# A minibinder against the surface loops of Bdellovibrio OsmC

A loop proline was the most distinctive residue of this site on osmotically inducible protein OsmC from Bdellovibrio. In the starting design, a 94-residue minibinder, side chains from two helices gathered around its ring. All structures and outcomes described here were computed, by modelling each complex and assessing its interface, and none was measured.

Target sequence: MRAQVKRIDGHHFKFNVRGMEGDIDVTAPDQAPQGPTPKEMLLAALCCCTGTDVIDLMAKFQVQYDSFELEAKAPLTDKHPKVFSRIDLSYHLKGSSVDATQAVEAAKRSTHQYSGTAAMLSKACPIYYSVWVNDKKVAEDQVHFVSF

Starting binder: SKISADDKKKLVLFYKYAEKYGADSVHDMYYYFLEQLFEKLGGNLIDLETSIKFDGNTLTITFKGKDKNGKDITVKIILTKKGDKIDIKLEINN

Modelled complex:
């Protein structure tokens, strides 16, 4: 696994991963960023990693849904290095026939067994997750991986 | 030290983005701006603690660290929304 990054200008970097490019930037308030911050990219990667597991498990469990979105939020510590003090991850499902029990089981298997990104980040700070069906919270728990 | 007119304009935008995205987001988005600002106000980045708190219409940026002589310094930048204006107050305690 390999990633290459080039500085373009200021704090603007362009990454290249197998020919797929993207932008990362940190700016002043009067400057439009060319991309998300490095920490925002970590949160996006977490969402995509566990989201992939949950999609596959929901298909296996025959869970029906109209939409599926994830959100991750994290406060920073006050001292350098400024790290996530915790991550709050949420799974949002909408649909008239969503089986909440099986959707929660899919999220649980991802956050306890399958998500490598969640496993790595959970060593750095606690990660809490919640599952929402039609804007109603149906579960909450903590990411927990047995020793790896 | 006095905050420059240019940095005051940036602080007004910082407040507006804190309203939109939250204090933690603007902390991460603009941390280099905040560090440069602390240095311009006489601070050193070693052992720097930065907190950003939003309470009602008041956003407080608190820098706790060392000055250039290694002595403890606290810098607070207090931004208060009053109608269409954002008032900026600077407090420095050595």
């Amino acid at each position: 696994m390999r990633a290459q990054v080039k500085r373009i200008d200021g704090h603007h970097f362009k990454f290249n991963v197998r020919g797929m490019e993207g932008d990362i930037d940190v700016t002043a308030p009067d400057q439009a960023p060319q991309g998300p911050t490095p920490k925002e990219m970590l949160l996006a990667a977490l969402c995509c990693c566990t989201g992939t597991d949950v999609i596959d498990l929901m298909a296996k469990f025959q869970v029906q849904y109209d939409s599926f979105e994830l959100e991750a939020k994290a406060p920073l510590t006050d001292k350098h290095p400024k790290v996530f003090s915790r991550i709050d991850l949420s799974y949002h499902l909408k649909g008239s026939s969503v089986d909440a029990t099986q959707a929660v089981e899919a999220a649980k298997r991802s956050t306890h067994q399958y998500s490598g990104t969640a496993a790595m980040l959970s060593k750095a700070c606690p990660i809490y997750y919640s599952v929402w069906v039609n804007d109603k919270k149906v579960a909450e728990d903590q990411v927990h991986f047995v020793s790896f | 030290s006095k905050i420059s007119a240019d940095d005051k304009k940036k602080l007004v935008l910082f407040y507006k983005y804190a309203e939109k995205y939250g204090a933690d987001s603007v902390h991460d988005m603009y941390y280099y701006f905040l560090e440069q600002l602390f240095e311009k106000l006489g601070g050193n980045l070693i052992d720097l603690e930065t907190s950003i708190k939003f309470d009602g219409n008041t956003l407080t940026i608190t820098f706790k660290g060392k000055d250039k002589n290694g002595k403890d310094i606290t810098v607070k930048i207090i931004l208060t929304k009053k109608g269409d204006k954002i008032d900026i107050k600077l407090e420095i305690n050595n």

The proline, target P29, lay in a loop running through V26, T27, A28 and D30. The binder's helix 2 also reached target T37 and K39 and, together with strand 1, met a second target loop spanning P75 to K82. Each variant was made from the baseline, meaning the best design up to that point, and compared with it. Mutations always refer to the binder.

## Around target H80

E35N shortened and neutralized a helix 2 glutamate that formed a hydrogen bond with target H80. Predicted binding was about the same, and the baseline kept E35. The asparagine only grazed H80, which suggested that the hydrogen bond had contributed little.

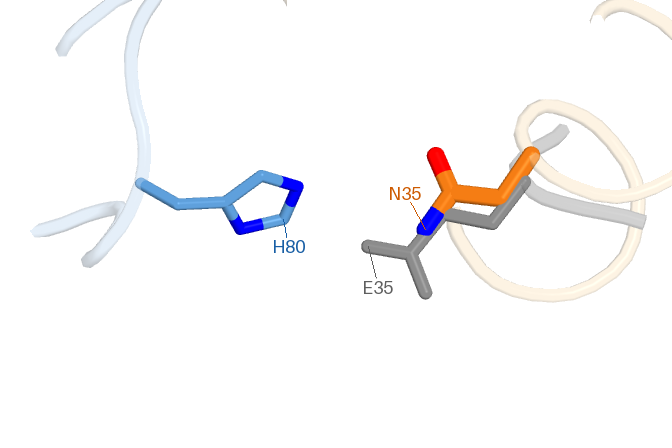
E35N beside target H80, with the old side chain in gray, the new one in orange and the target in blue. Dashes in these pictures mark polar contacts in a single prediction; the text counts only contacts that most of the models share.

L48I changed a binder loop leucine that lay at the fringe of target D78, K79 and H80. The variant was predicted to bind about as tightly as the baseline and was not carried forward. Isoleucine made equally faint contact, so moving the branch point of the side chain probably mattered little to the target.

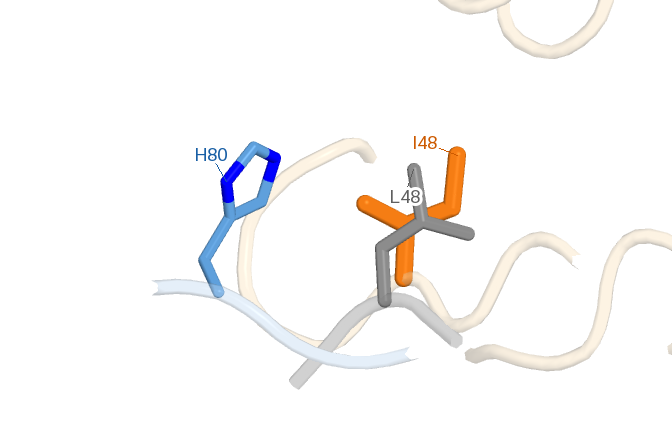
L48I near target H80.

## Along both target loops

M29L replaced a helix 2 methionine in light contact with target V26, T27, T37 and E40. This variant was predicted to bind more weakly, so M29 stayed. The binder could not be placed reliably on the target. One possibility was that a flexible, unbranched side chain fitted beside the loop more easily than a forked one.

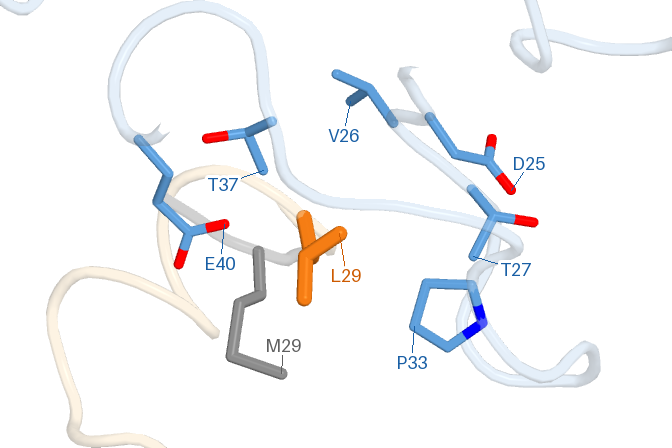
M29L among target D25, V26, T27, P33, T37 and E40.

On strand 1, E49L put a hydrocarbon side chain in place of a glutamate that rested against target D78 and K79. The prediction was for weaker binding, and the mutation was dropped. No dependable model of the complex emerged, but leucine was plausibly a poor neighbor for two charged residues that favor water or polar partners.

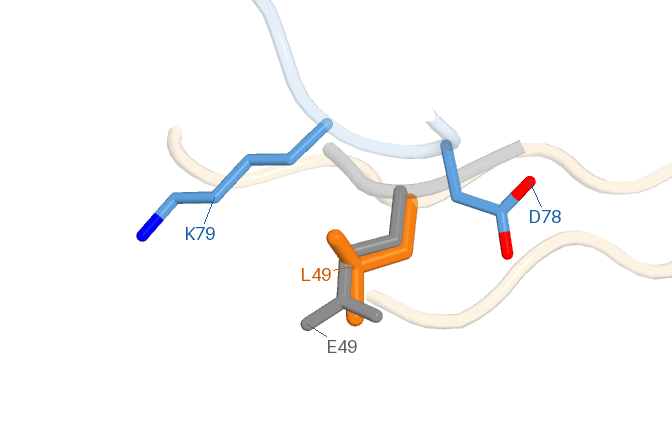
E49L opposite target D78 and K79.

L13K introduced a positive charge on helix 1, where leucine lay against target P29 and D30. The lysine variant was predicted to bind more weakly and was set aside. Its position on the target was uncertain. Although lysine could in principle pair with D30, losing the nonpolar cover over the proline ring may have cost more than such a pair could offer.

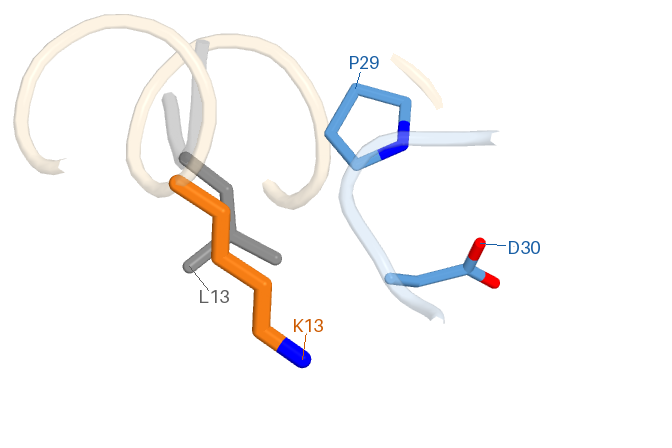
L13K next to target P29 and D30.

D28L/Y30L changed two residues of helix 2. Binder D28 had a hydrogen bond to target T37, a salt bridge to K39 and contact with L76, while binder Y30 lay along target T27, A28 and P29. Together the mutations weakened predicted binding, and neither was kept. The modelled arrangement was too uncertain to interpret. Leucine offers neither the aspartate's polar bonds nor the tyrosine's broad face, so either loss could have been responsible.

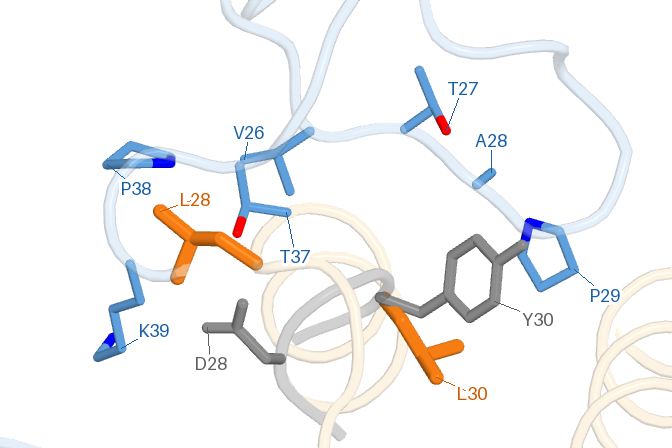
D28L/Y30L superimposed on the earlier design's pose, with target T27, A28, P29, T37 and K39.

## The side chains around target P29

F33W enlarged a helix 2 aromatic residue whose ring touched target P29. The variant was predicted to bind more tightly and became the baseline. Tryptophan kept the proline contact and also reached target A28. Its larger ring system probably helped by covering more of this nonpolar stretch of the loop.

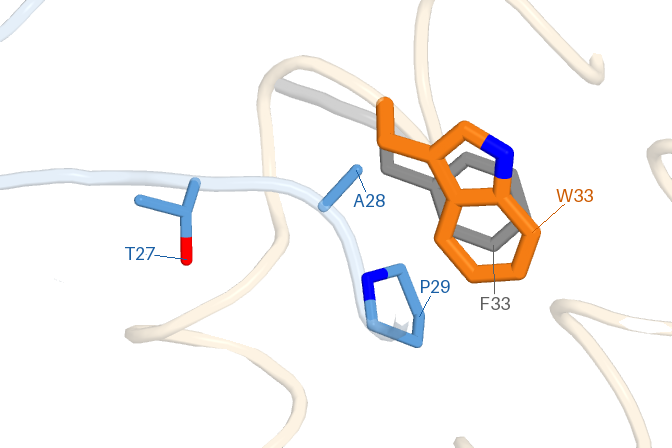
F33W alongside target T27, A28 and P29.

F14V put a small branched residue on helix 1, in place of another phenylalanine that met target P29. Predicted binding became far tighter, and V14 joined W33 in the baseline. Valine still touched the proline, but several contacts changed elsewhere. Binder K10 gained a salt bridge with target D30, and binder D6 no longer sat close to that like charge. Binder M29 settled against target V26 while losing a backbone hydrogen bond to T27, and binder D28 came near the negative charge of target E40. The smaller side chain may have let the helices seat better around the loop, with the gains outweighing the costs.

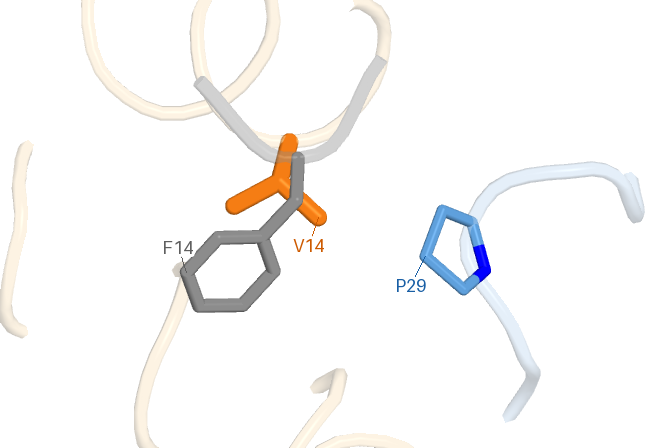
F14V facing target P29.

K10H altered the helix 1 lysine that now touched target P29 and D30 and formed a salt bridge with the latter. The result was weaker predicted binding, so K10 remained. Histidine touched both residues without making the bridge, and binder M29 picked up contact with target T27. A short, mostly neutral ring probably suited the acidic end of the loop less well than a flexible, positive side chain.

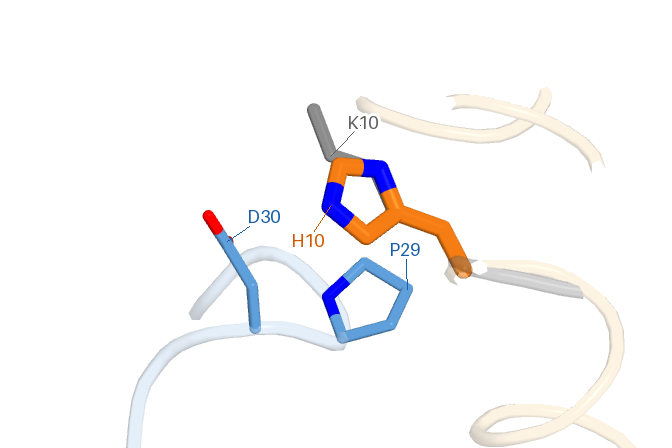
K10H beside target P29 and D30.

## Target T37, K39 and the flanking loops

D28E/T50Q lengthened two side chains. Binder D28 was hydrogen-bonded to target T37, touched K39 and L76, and sat near E40. On strand 1, binder T50 shared a backbone-to-backbone hydrogen bond with target D78. The pair was predicted to bind far more weakly and was discarded.

Binder E28 made a salt bridge with target K39 and a hydrogen bond to its backbone, but lacked the T37 bond and the L76 contact. Binder Q50 had a backbone hydrogen bond to target K82 in place of the one to D78. Binder H27 lost its hydrogen bond to target K82 and binder Y31 left target H80, although binder M29 regained its backbone bond to target T27. The new bonds apparently could not offset a disturbed fit along the second loop, though the effect could not be assigned to either mutation alone.

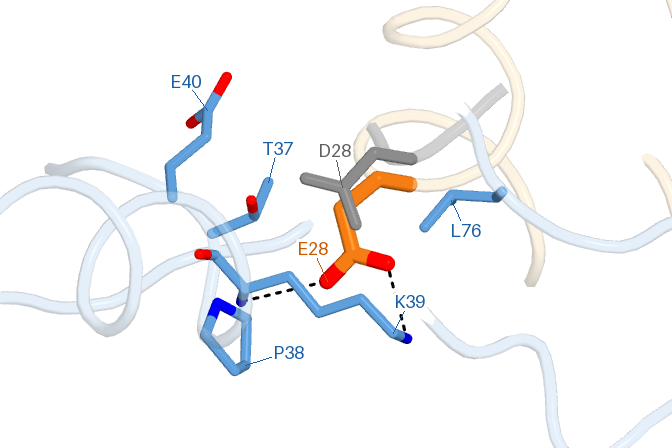
D28E among target T37, P38, K39, E40 and L76.

M29L was also made in this baseline, where the methionine nestled against target V26, P33 and T37. Binding was again predicted to be weaker, and methionine was retained. Leucine kept the P33 and T37 contacts and formed a backbone hydrogen bond with target T27, but lost V26. Binder D24 gained a hydrogen bond to the backbone of target L76, while binder D28 and Y31 lost their contacts with target K39 and H80, respectively. The branched side chain may have nudged helix 2 out of its preferred position.

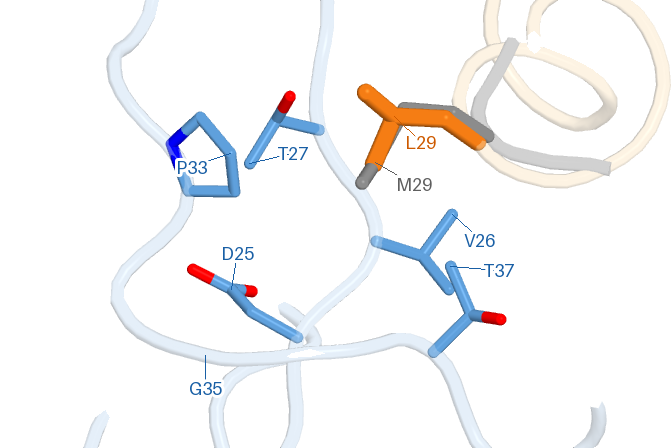
M29L with target D25, V26, T27, P33, G35 and T37.

S51R placed a long, positive side chain on strand 1, where serine only brushed target D78. There was no appreciable change in predicted binding, and S51 stayed. Arginine lay against D78 and formed a salt bridge with it, while a bridge between binder E49 and target K79 disappeared. One ion pair may simply have replaced another, or neither was worth much at this edge of the site.

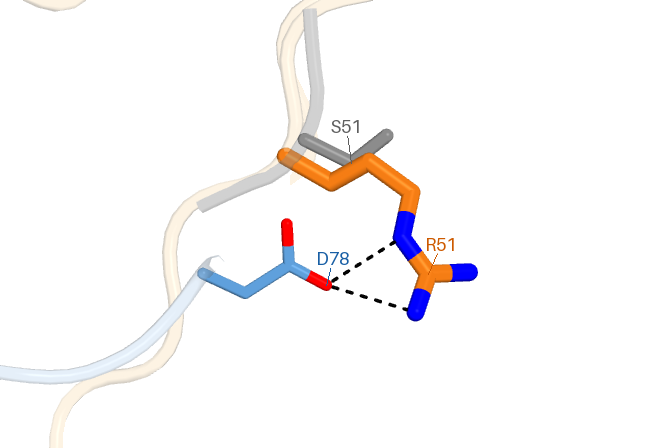
S51R opposite target D78.

## The proline loop and target K79

Y30Q exchanged the helix 2 tyrosine lying along target T27, A28 and P29 for a polar amide. The variant was predicted to bind far more weakly and was not kept. It had no well-defined placement on the target. Glutamine can form hydrogen bonds but has no flat ring, so the aromatic surface was probably what mattered, in keeping with the earlier variant that contained Y30L.

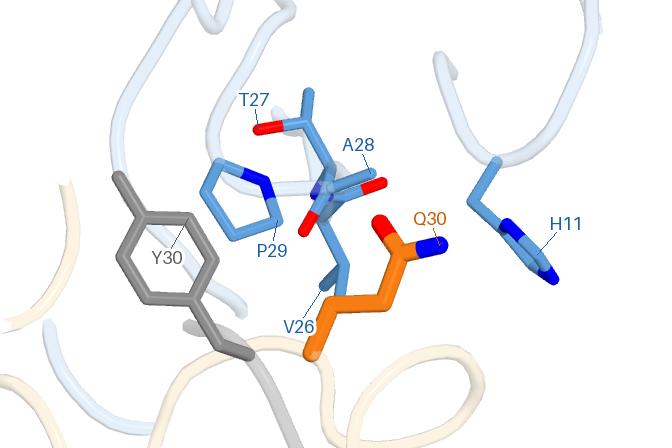
Y30Q overlaid on the earlier design's pose, with target H11, V26, T27, A28 and P29.

W33Y/E49S involved both target loops. Binder W33 covered target A28 and P29, while binder E49 formed a salt bridge with target K79 but also sat near the like charge of D78. Tighter binding was predicted, and both mutations entered the baseline. Tyrosine kept only the P29 contact, serine still touched K79, and binder K10 lost its salt bridge with target D30. Relief of the repulsion from D78 by a small polar residue was a plausible explanation, but neither mutation was tested alone, and the tyrosine may also have contributed.

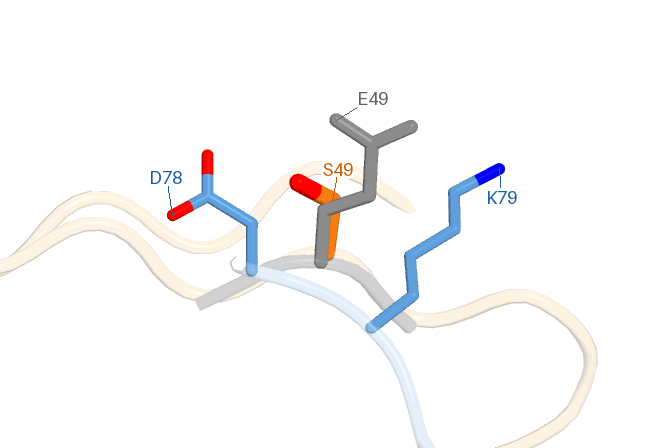
E49S next to target D78 and K79.

Y33I replaced that tyrosine, which rested on target P29, with a branched aliphatic residue. The binder was then predicted to bind far more weakly, so Y33 was retained. No trustworthy contacts could be read from the model. Phenylalanine, tryptophan and tyrosine had all been accommodated here, which suggested a need for an aromatic face, a common partner for proline rings, beyond hydrophobicity alone.

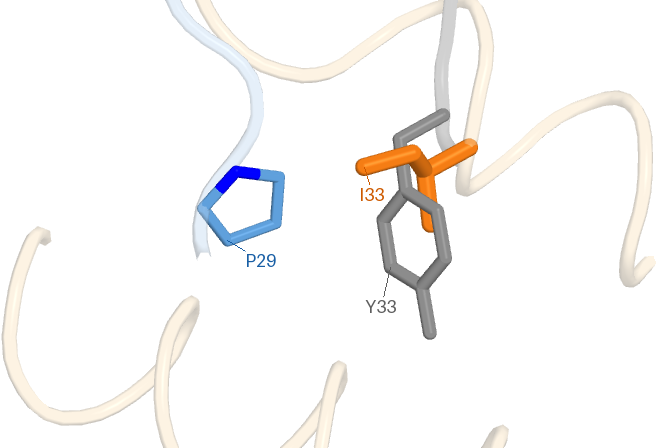
Y33I facing target P29.

## Where the helices met target D30, K82 and K39

K10W put an indole ring on helix 1, where lysine still touched target P29 and D30. Predicted binding was far weaker, and the baseline stood. The complex could not be modelled with any certainty. Because this baseline already lacked the salt bridge to D30, losing that bond could not explain the result. Tryptophan may have been too bulky and rigid, and it also removed a positive charge near the aspartate.

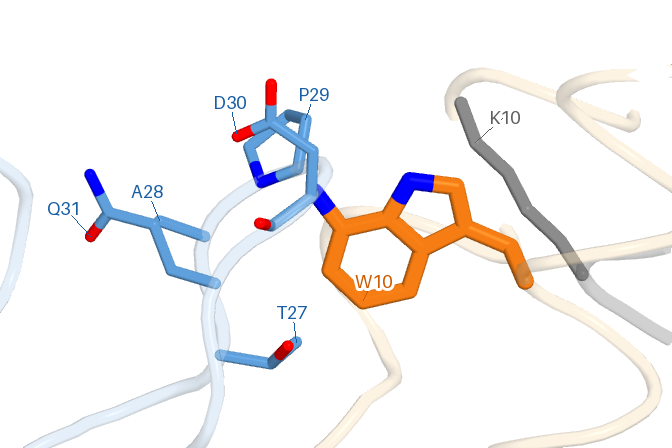
K10W beside target T27, A28, P29, D30 and Q31.

L13F/H27E changed one residue on each helix. Binder L13 touched target P29 and D30, and binder H27 lay against target L76 and K82, with a hydrogen bond to the lysine. This combination was predicted to bind more weakly and was dropped. Phenylalanine kept the leucine's partners. Glutamate kept the histidine's and formed a salt bridge with K82, but it also brought a negative charge close to target D78. That repulsion or the extra bulk at binder position 13 could have outweighed the bridge.

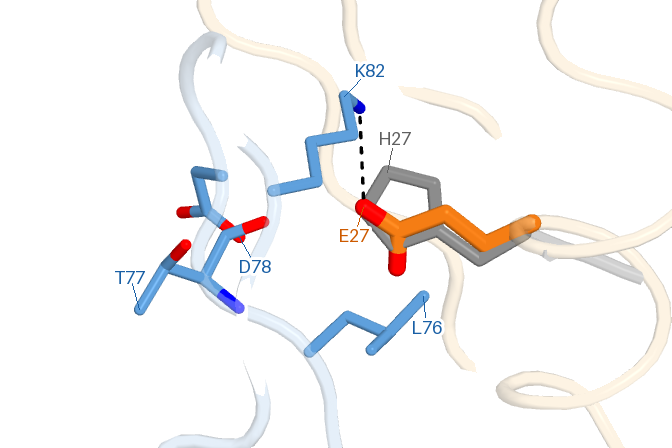
H27E among target L76, T77, D78 and K82.

V14I/D28K slightly enlarged the binder valine on target P29 and reversed the charge of the binder aspartate, which bonded to target T37, touched K39 and L76, and lay near E40. The variant was predicted to bind far more weakly, and neither mutation was adopted. Its docking was left unresolved. The new lysine might have paired with E40, but it would also have faced the positive K39 and probably lost the T37 bond. Crowding by the isoleucine could not be excluded.

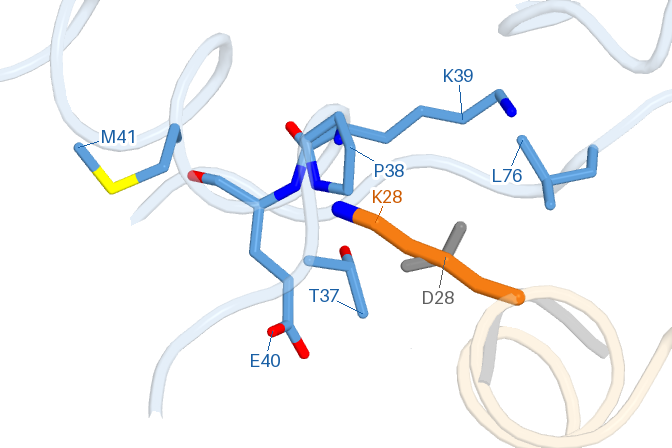
D28K placed on the earlier design's pose, with target T37, K39, E40 and L76.

## The whole interface

The best design overall carried F14V/F33Y/E49S relative to the start. It was predicted to bind far more tightly than the starting binder, and its interface was modelled with confidence.

Final binder: SKISADDKKKLVLVYKYAEKYGADSVHDMYYYYLEQLFEKLGGNLIDLSTSIKFDGNTLTITFKGKDKNGKDITVKIILTKKGDKIDIKLEINN

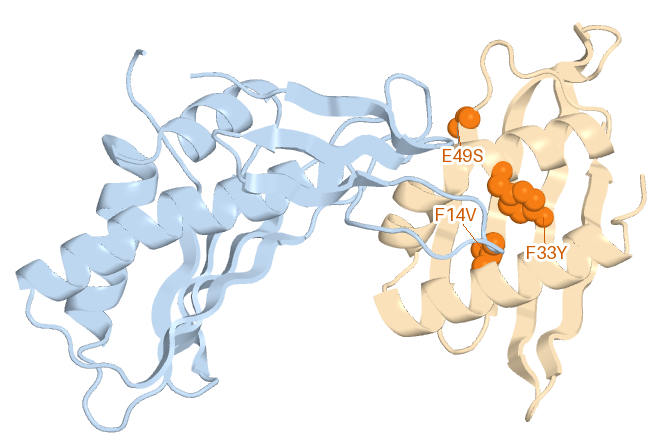
The final complex, with the target in pale blue, the binder in pale orange and the side chains that differ from the start as orange spheres.

The predictions favored a binder that surrounded target P29 with side chains of well-matched size. On helix 2 this meant aromatic rings at positions 30 and 33, both tyrosine in the final design. On helix 1 it meant a small hydrophobic valine at 14, leucine at 13, and a flexible lysine at 10 beside target D30. Binder position 29 did better with methionine than with leucine beside target V26 and T37.

The rest of the favored interface was more polar. Binder D28 formed a hydrogen bond with target T37, binder H27 with target K82, and the backbone of binder T50 with that of target D78. Every variant that altered one of these was predicted to bind more weakly, although each carried a second mutation. Serine suited binder position 49 in combination with Y33, while the mutations at 35, 48 and 51 made little difference.

The predictions argued against removing the aromatic rings at binder positions 30 and 33, placing bulky rings at 10 or 14, and putting lysine at 13 or leucine at 49. They also gave little support to adding salt bridges for their own sake, probably because this target sets opposite charges close together, with K39 beside E40 and D78 near K79 and K82.